# Minibinder design against a CHCH domain protein

The target was coiled-coil-helix-coiled-coil-helix (CHCH) domain-containing protein 7 from Ciona intestinalis, or possibly one domain of it.

Target sequence: MAGKKTTNYFNRDVNPCVEEQKESIACLEGNNYKKDKCNIPFANYQECVGFWKNVSRKRNQQGIQPAIPTLSEQEQIKRFLGDKLPYIALSDS

The site lay across helices and neighbouring loops, and the binder was a 65-residue helical minibinder.

Starting binder: SVRADLESVAEYARSKIEKLDPSTVSFVALLLERGLAFAKKEGVPSVVAETEALMRQHERAVAAQ

On the target, the helical part of the site included Q21, I25, L28, F42, Y45, V49 and W52, while the loops supplied residues such as Y9, F10, P16 and Y33. All structures and changes in binding described here were computed, and none was checked by experiment.

Each mutant was made from the best design so far, called the template, and compared with it. The first template was the starting binder, which could not be placed reliably on the target.

## Helix 2 and the preceding loop

Grafting D21K+R34N+F38H onto the template was predicted to loosen its grip on the target. The substitutions reversed a charge in the binder's loop and, in helix 2, removed a positive charge and replaced a phenyl ring with a more polar imidazole. Neither design had a dependable placement, so no contact could be blamed.

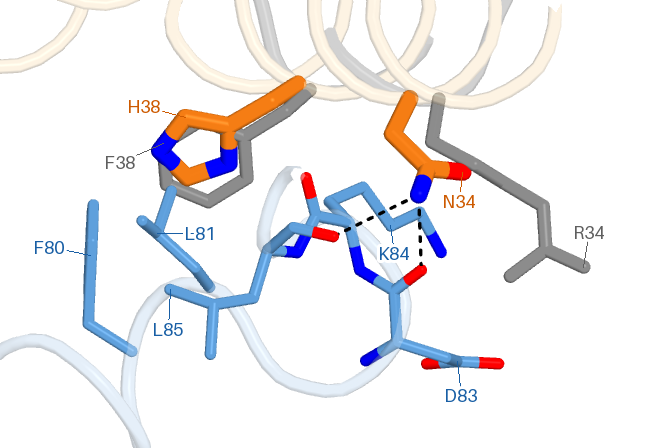
R34N and F38H near target F80, L81 and K84, with the old binder laid onto the new pose, old side chains in gray, new ones in orange and target residues in blue. These views use one predicted model apiece and draw its polar contacts as dashes; only those that persist from model to model count as bonds in the text.

Owing to T24I+F27Y+G35A, the modelled complex weakened. Within helix 2, binder position 24 lost a hydroxyl, position 27 gained one and position 35 acquired a methyl group. The binding mode remained uncertain, and the three effects could not be separated.

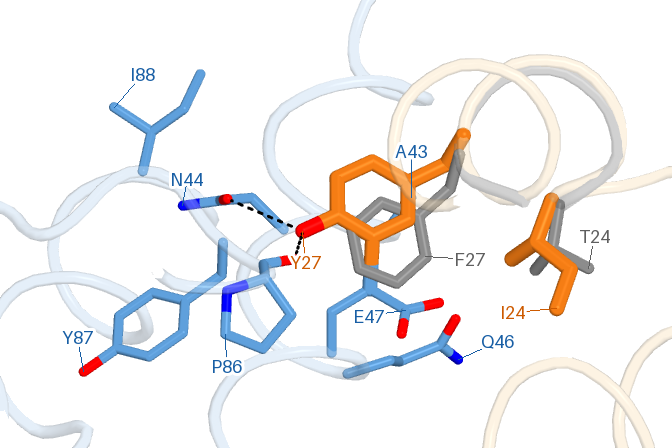
F27Y and T24I near target Q46, E47 and Y87, with the old binder laid onto the new pose.

For A29S, the predicted verdict was poorer binding. Serine generally supports a helix less well than alanine, which may have mattered in binder helix 2, but there was no trustworthy interface to inspect.

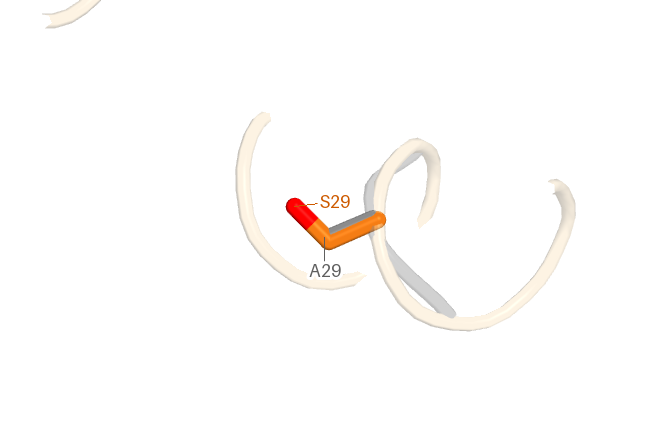
A29S, with the old binder laid onto the new pose and no target residue close enough to be drawn.

Edited by L30F+L31A, the binder was expected to bind less strongly. The pair enlarged one hydrophobic side chain of helix 2 and trimmed its neighbour, without settling the binder on any one site.

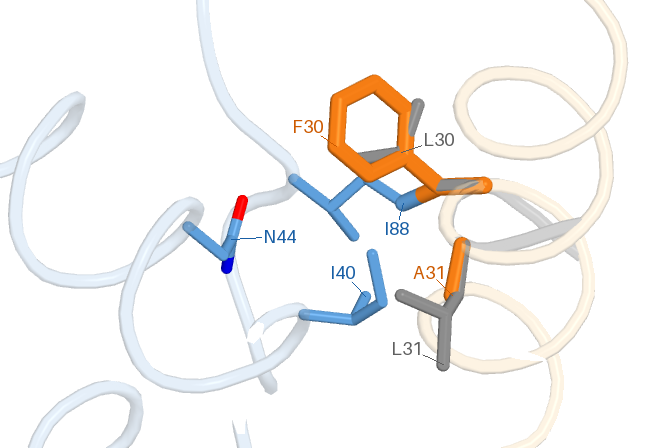
L30F and L31A near target I40, N44 and I88, with the old binder laid onto the new pose.

With L30E in place, computed binding was weaker than for the template. Glutamate introduced a charge into helix 2, and a charged group generally needs a well-positioned partner to repay the loss of its surrounding water. The placement was too doubtful to show whether it had one.

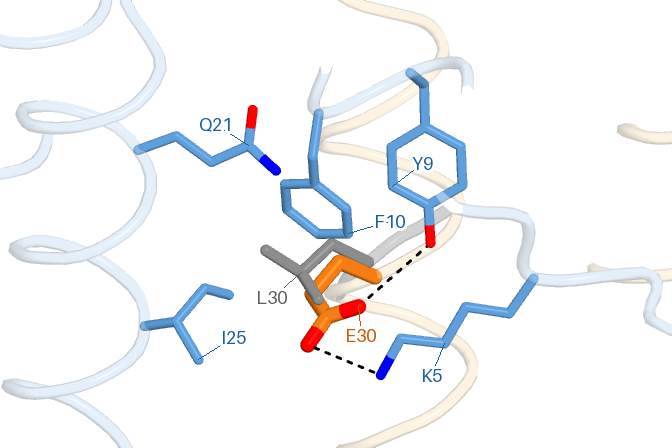
L30E with target Y9, F10, Q21 and I25.

Introducing R34F loosened the predicted grip. A flexible, positive side chain in binder helix 2 became a rigid, nonpolar one, but the docking stayed unresolved and offered no explanation.

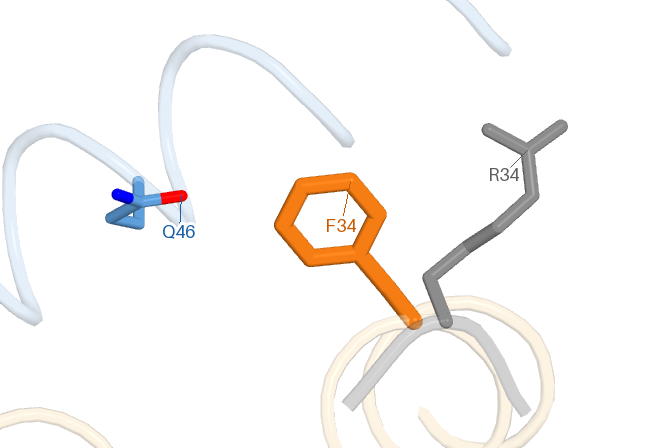
R34F near target Q46, with the old binder laid onto the new pose.

As a result of L30I, the complex was predicted to weaken. Isoleucine kept the size and hydrophobicity of leucine while branching closer to the helix backbone. Even this conservative substitution left the binder without a defined position.

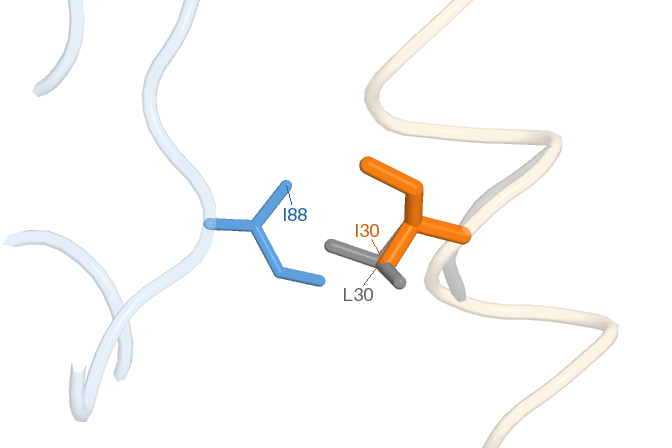
L30I near target I88, with the old binder laid onto the new pose.

The computed verdict on L30S was that binding worsened. A small polar residue at binder position 30 thus joined the acidic and branched alternatives in falling behind leucine, again with no reliable contacts to say why.

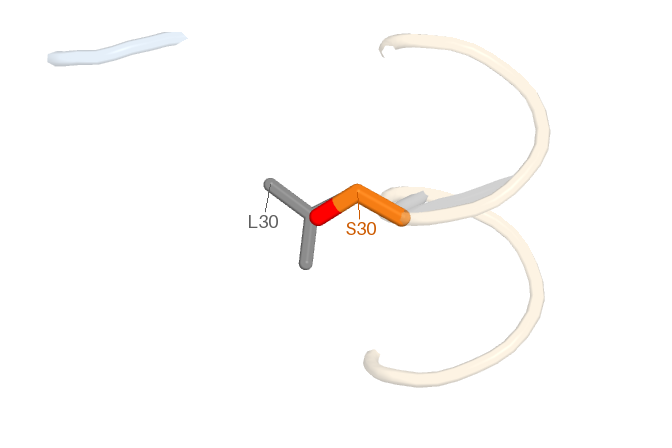
L30S, with the old binder laid onto the new pose and no target residue within drawing range.

When the binder carried A29G, it was predicted to bind less strongly. Glycine, like serine, favors a helix less than alanine does, so a less stable helix 2 could account for both results at this position. That remained an inference, since the orientation was still uncertain and the starting binder remained the template.

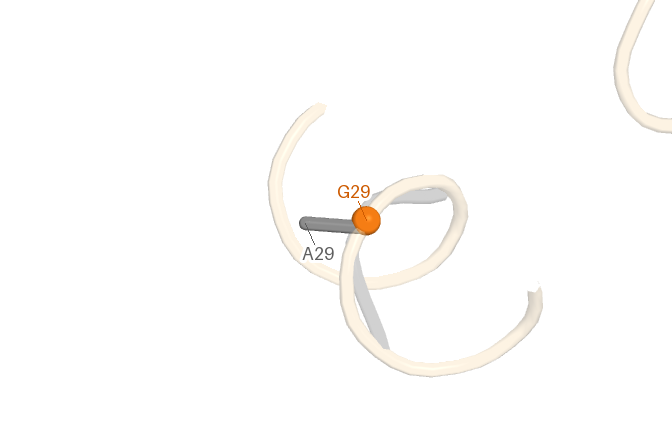
A29G, with the old binder laid onto the new pose and no target residue near enough to show.

## Helix 1 and the start of helix 2

With V9L+K16M+T24N in place, predicted binding was far stronger than for the template. The binder now adopted a well-defined position. In helix 1, binder L9 nestled against target L28, Y33 and K35, while binder M16 only grazed target Q46. Near the start of helix 2, binder N24 formed a hydrogen bond with target Y45.

Leucine reaches farther than valine and suits a helix better, so it plausibly fitted the nonpolar patch formed by the target's leucine, tyrosine ring and lysine stem. The asparagine amide, in turn, was a suitable partner for a tyrosine hydroxyl. No substitution was tested alone, so the gain belonged to the set, and all three were carried forward.

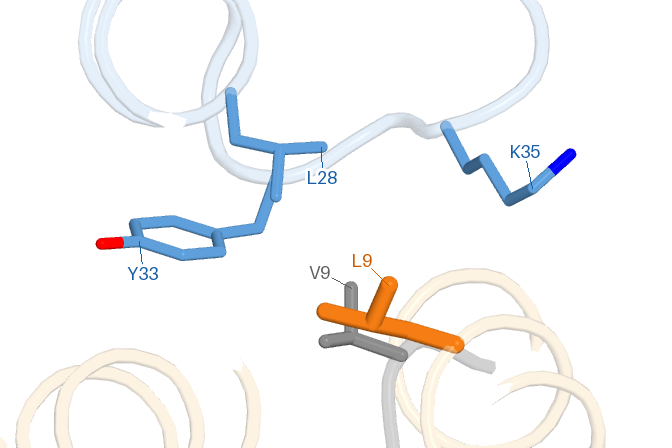
V9L with target L28, Y33 and K35.

## The face opposite target Q21 and I25

Grafting L30E onto this template improved its predicted grip. Binder L30 had rested against target F10, Q21 and I25. Glutamate gave up the F10 contact, kept the one with I25 and formed a hydrogen bond with Q21. Its methylene groups apparently preserved some nonpolar contact while its carboxylate satisfied the glutamine amide.

The same substitution had been unfavorable in the starting binder. A likely reading was that glutamate became useful only once the rest of the interface held it beside a partner. E30 was retained.

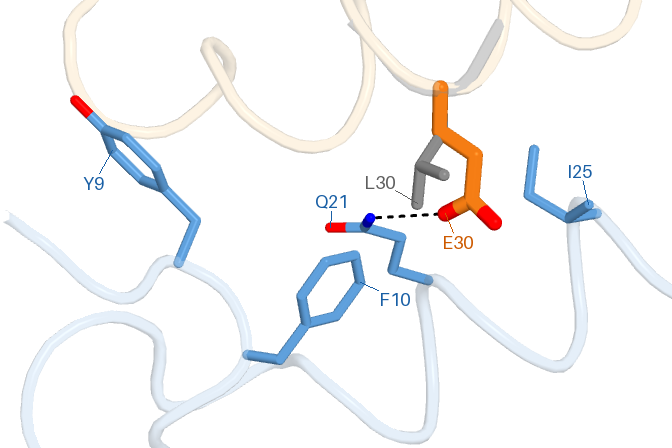
L30E with target Y9, F10, Q21 and I25.

## The pocket around target W52

Owing to S23W+V25F, the modelled complex strengthened. Binder S23, at the start of helix 2, had touched target K53 and made a backbone hydrogen bond to target Y45. Tryptophan kept both and extended onto target P16, V49, W52, S56 and I68. This largely nonpolar pocket suited a broad indole ring, whereas serine was too small to fill it.

Binder F25 lay against target Y9, as valine had before it. The new contacts pointed to W23 as the larger contributor, although the pair was not separated. Both substitutions entered the template.

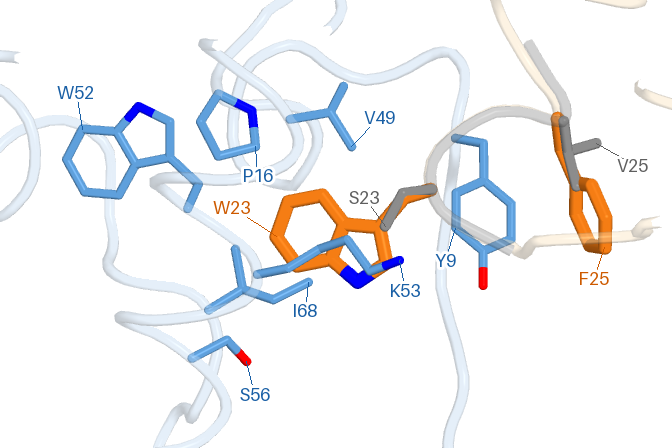
S23W and V25F with target Y9, P16, V49, W52, K53 and I68.

## Along the binding face of helix 2

For F27M+E30F+L31Y, the predicted verdict was much poorer binding. In the template, binder F27 sat among target Q21, S24, I25, F42 and Y45, with its backbone hydrogen-bonded to Q21. Binder E30 also bonded to Q21, and both E30 and L31 touched target I25.

The mutant lost its defined placement altogether. It had exchanged a central ring for a flexible chain, removed a hydrogen-bonding carboxylate and put bulky rings at both positions beside I25. Any of these could have disrupted the fit.

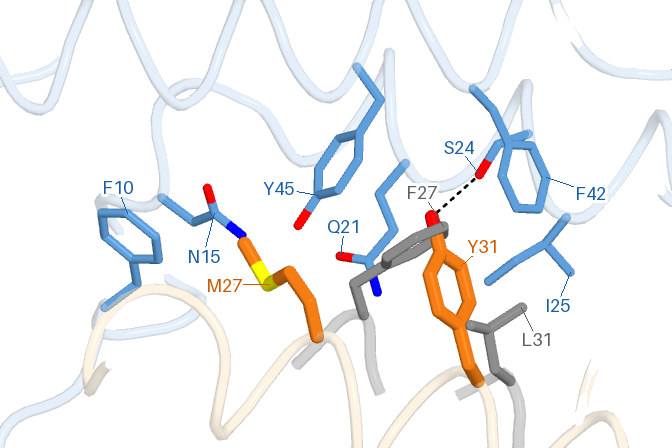
F27M and L31Y with target Q21, S24, I25, F42 and Y45.

Edited by W23S+F38Q, the binder was expected to bind less strongly. Serine kept the backbone bond to target Y45 and the contact with K53 but vacated the rest of the pocket. Farther along helix 2, binder F38 had covered target N32 and Y33, whereas glutamine reached only Y33.

Binder L9, although unchanged, also lost contact with target Y33 and K35, suggesting that the effects spread to helix 1. The result was consistent with a need for large rings at the two ends of the binding face, but did not establish which loss mattered more.

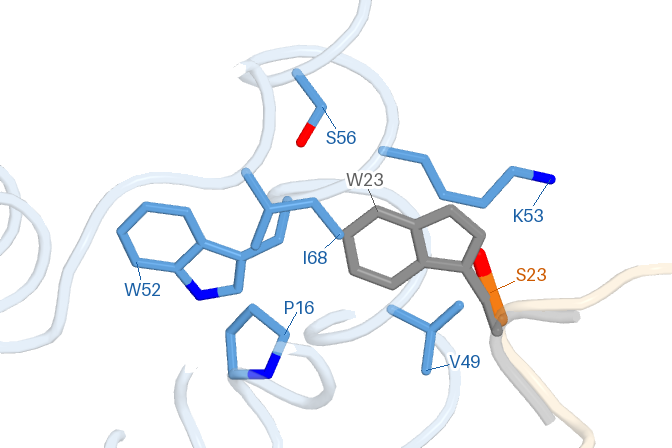
W23S with target P16, V49, W52, K53, S56 and I68.

With L31I in place, computed binding was about the same as for the template. Binder L31 had touched target I25, and isoleucine touched target F42 instead. One nonpolar contact seemed to compensate for the other, and leucine was kept.

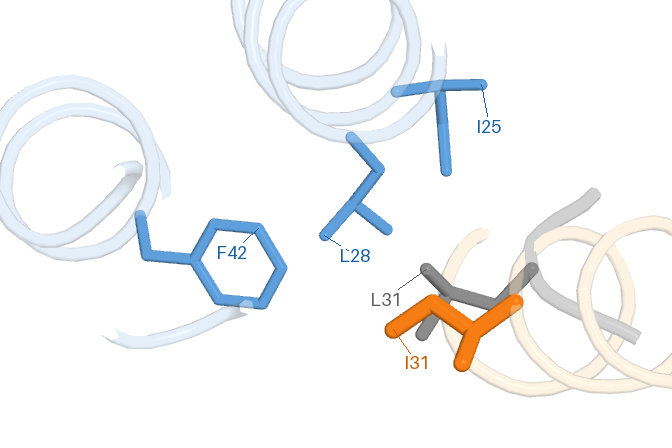
L31I with target I25, L28 and F42.

Grafting W23D+L31W onto the template greatly loosened its predicted grip. The binder could no longer be placed with confidence. Aspartate offered a short, charged side chain to the pocket around target V49 and W52 that tryptophan had filled, while the new tryptophan may have crowded target I25.

Both mutants with a large ring at binder position 31 had fared badly, in contrast to isoleucine. Each carried other substitutions, however, so a size limit there was only a suggestion.

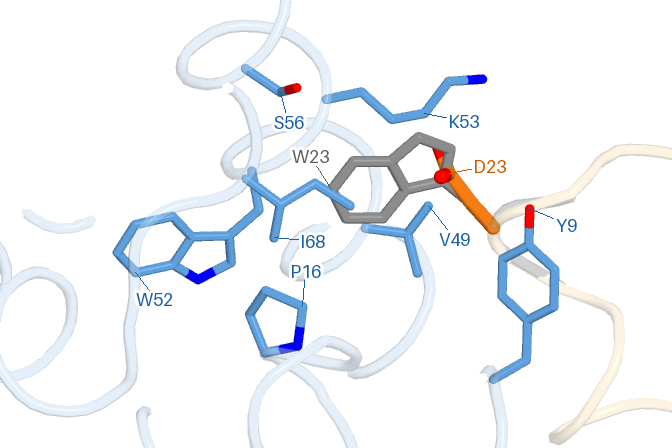
W23D with target P16, V49, W52, K53 and I68, the mutant laid onto the earlier design's pose.

As a result of A29P+G35D, the complex was predicted to weaken sharply. Binder A29 had made no lasting contact with the target, and binder G35 had only brushed target Y33, yet the mutant had no dependable binding mode.

Lost side-chain contacts therefore explained little. Proline lacks the backbone NH needed within a helix and may have distorted helix 2, while aspartate may have forced bulk and charge into the space beside Y33.

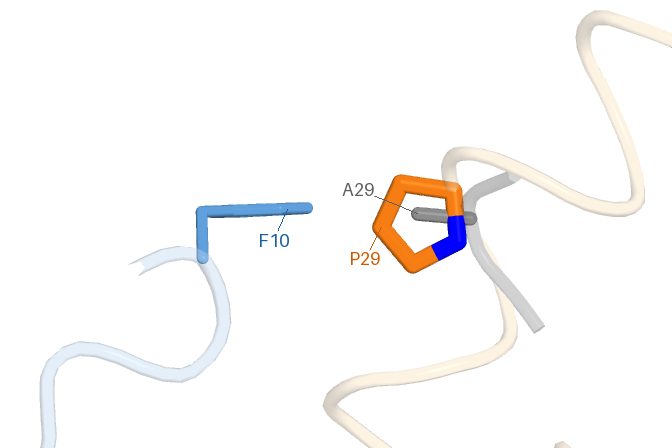
A29P with target F10, the mutant laid onto the earlier design's pose.

## The ends of the helix 2 contact surface

The computed verdict on P22L was that binding held steady. Neither proline nor leucine at binder position 22 engaged the target consistently, so the added hydrophobic surface apparently went unused. Proline, which is readily accommodated at the beginning of a helix, stayed in the template.

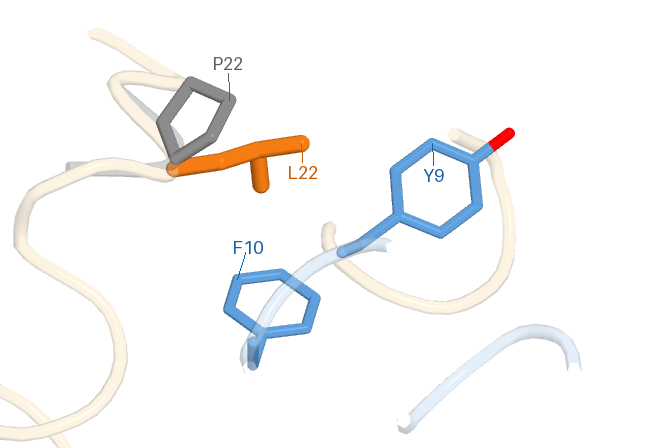
P22L with target Y9 and F10.

When the binder carried F38Y, it was predicted to bind about as strongly as the template. Tyrosine lay against target N32 and Y33 just as phenylalanine had. The ring seemed to supply the contact, with no evident benefit from the hydroxyl, and F38 was kept.

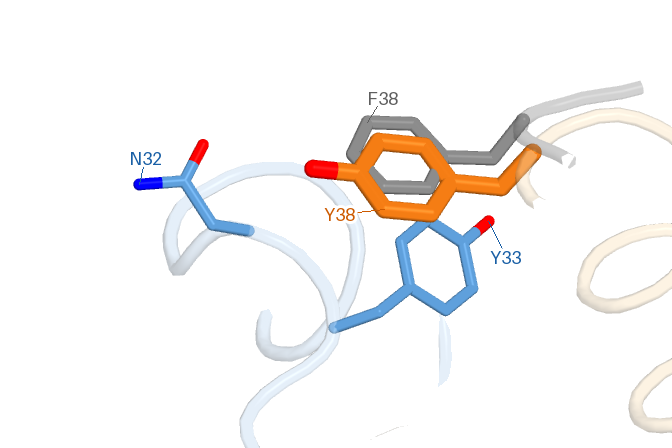
F38Y with target N32 and Y33.

## What the target wanted from a binder

The best design overall was V9L+K16M+S23W+T24N+V25F+L30E. Its predicted binding was far better than that of the starting binder, and its interface was modelled with confidence.

Final binder: SVRADLESLAEYARSMIEKLDPWNFSFVAELLERGLAFAKKEGVPSVVAETEALMRQHERAVAAQ

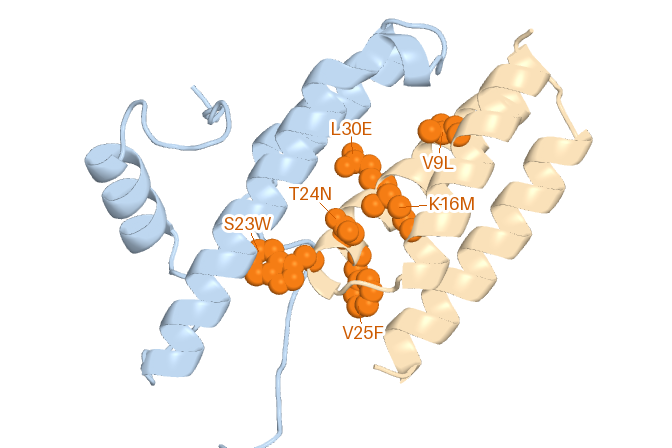
The whole final complex, with the target in pale blue, the binder in pale orange and side chains that differ from the start as orange spheres.

The predictions favored a binding face built on helix 2, with large nonpolar side chains spaced along it. Binder W23 filled the pocket around target V49 and W52, and binder F27 occupied the centre among target I25, F42 and Y45. At the far end, either phenylalanine or tyrosine at binder position 38 covered target N32 and Y33. Leucine or isoleucine served at binder position 31, while binder F25 met target Y9. From helix 1, binder L9 added contact with target L28, Y33 and K35.

The favored design also supplied polar partners. Target Q21 formed hydrogen bonds with binder E30, S26 and the backbone of F27, and target Y45 with binder N24 and the backbone of W23. Binder S26 also bonded to the backbone of target Y9, and binder Y12 to target Q46. Salt bridges joined binder D5 to target K34, binder D21 to target K53 and binder R34 to target E29, although their individual worth was not tested in this interface.

The predictions argued against small or acidic residues at binder position 23, loss of the rings at 27 and 38, bulky aromatics at 30 and 31, proline at 29 and aspartate at 35. These cautions came from combined substitutions and were correspondingly tentative. The clearest single-residue lesson concerned glutamate at binder position 30, which was favored only after the binder had a defined position that placed it beside target Q21.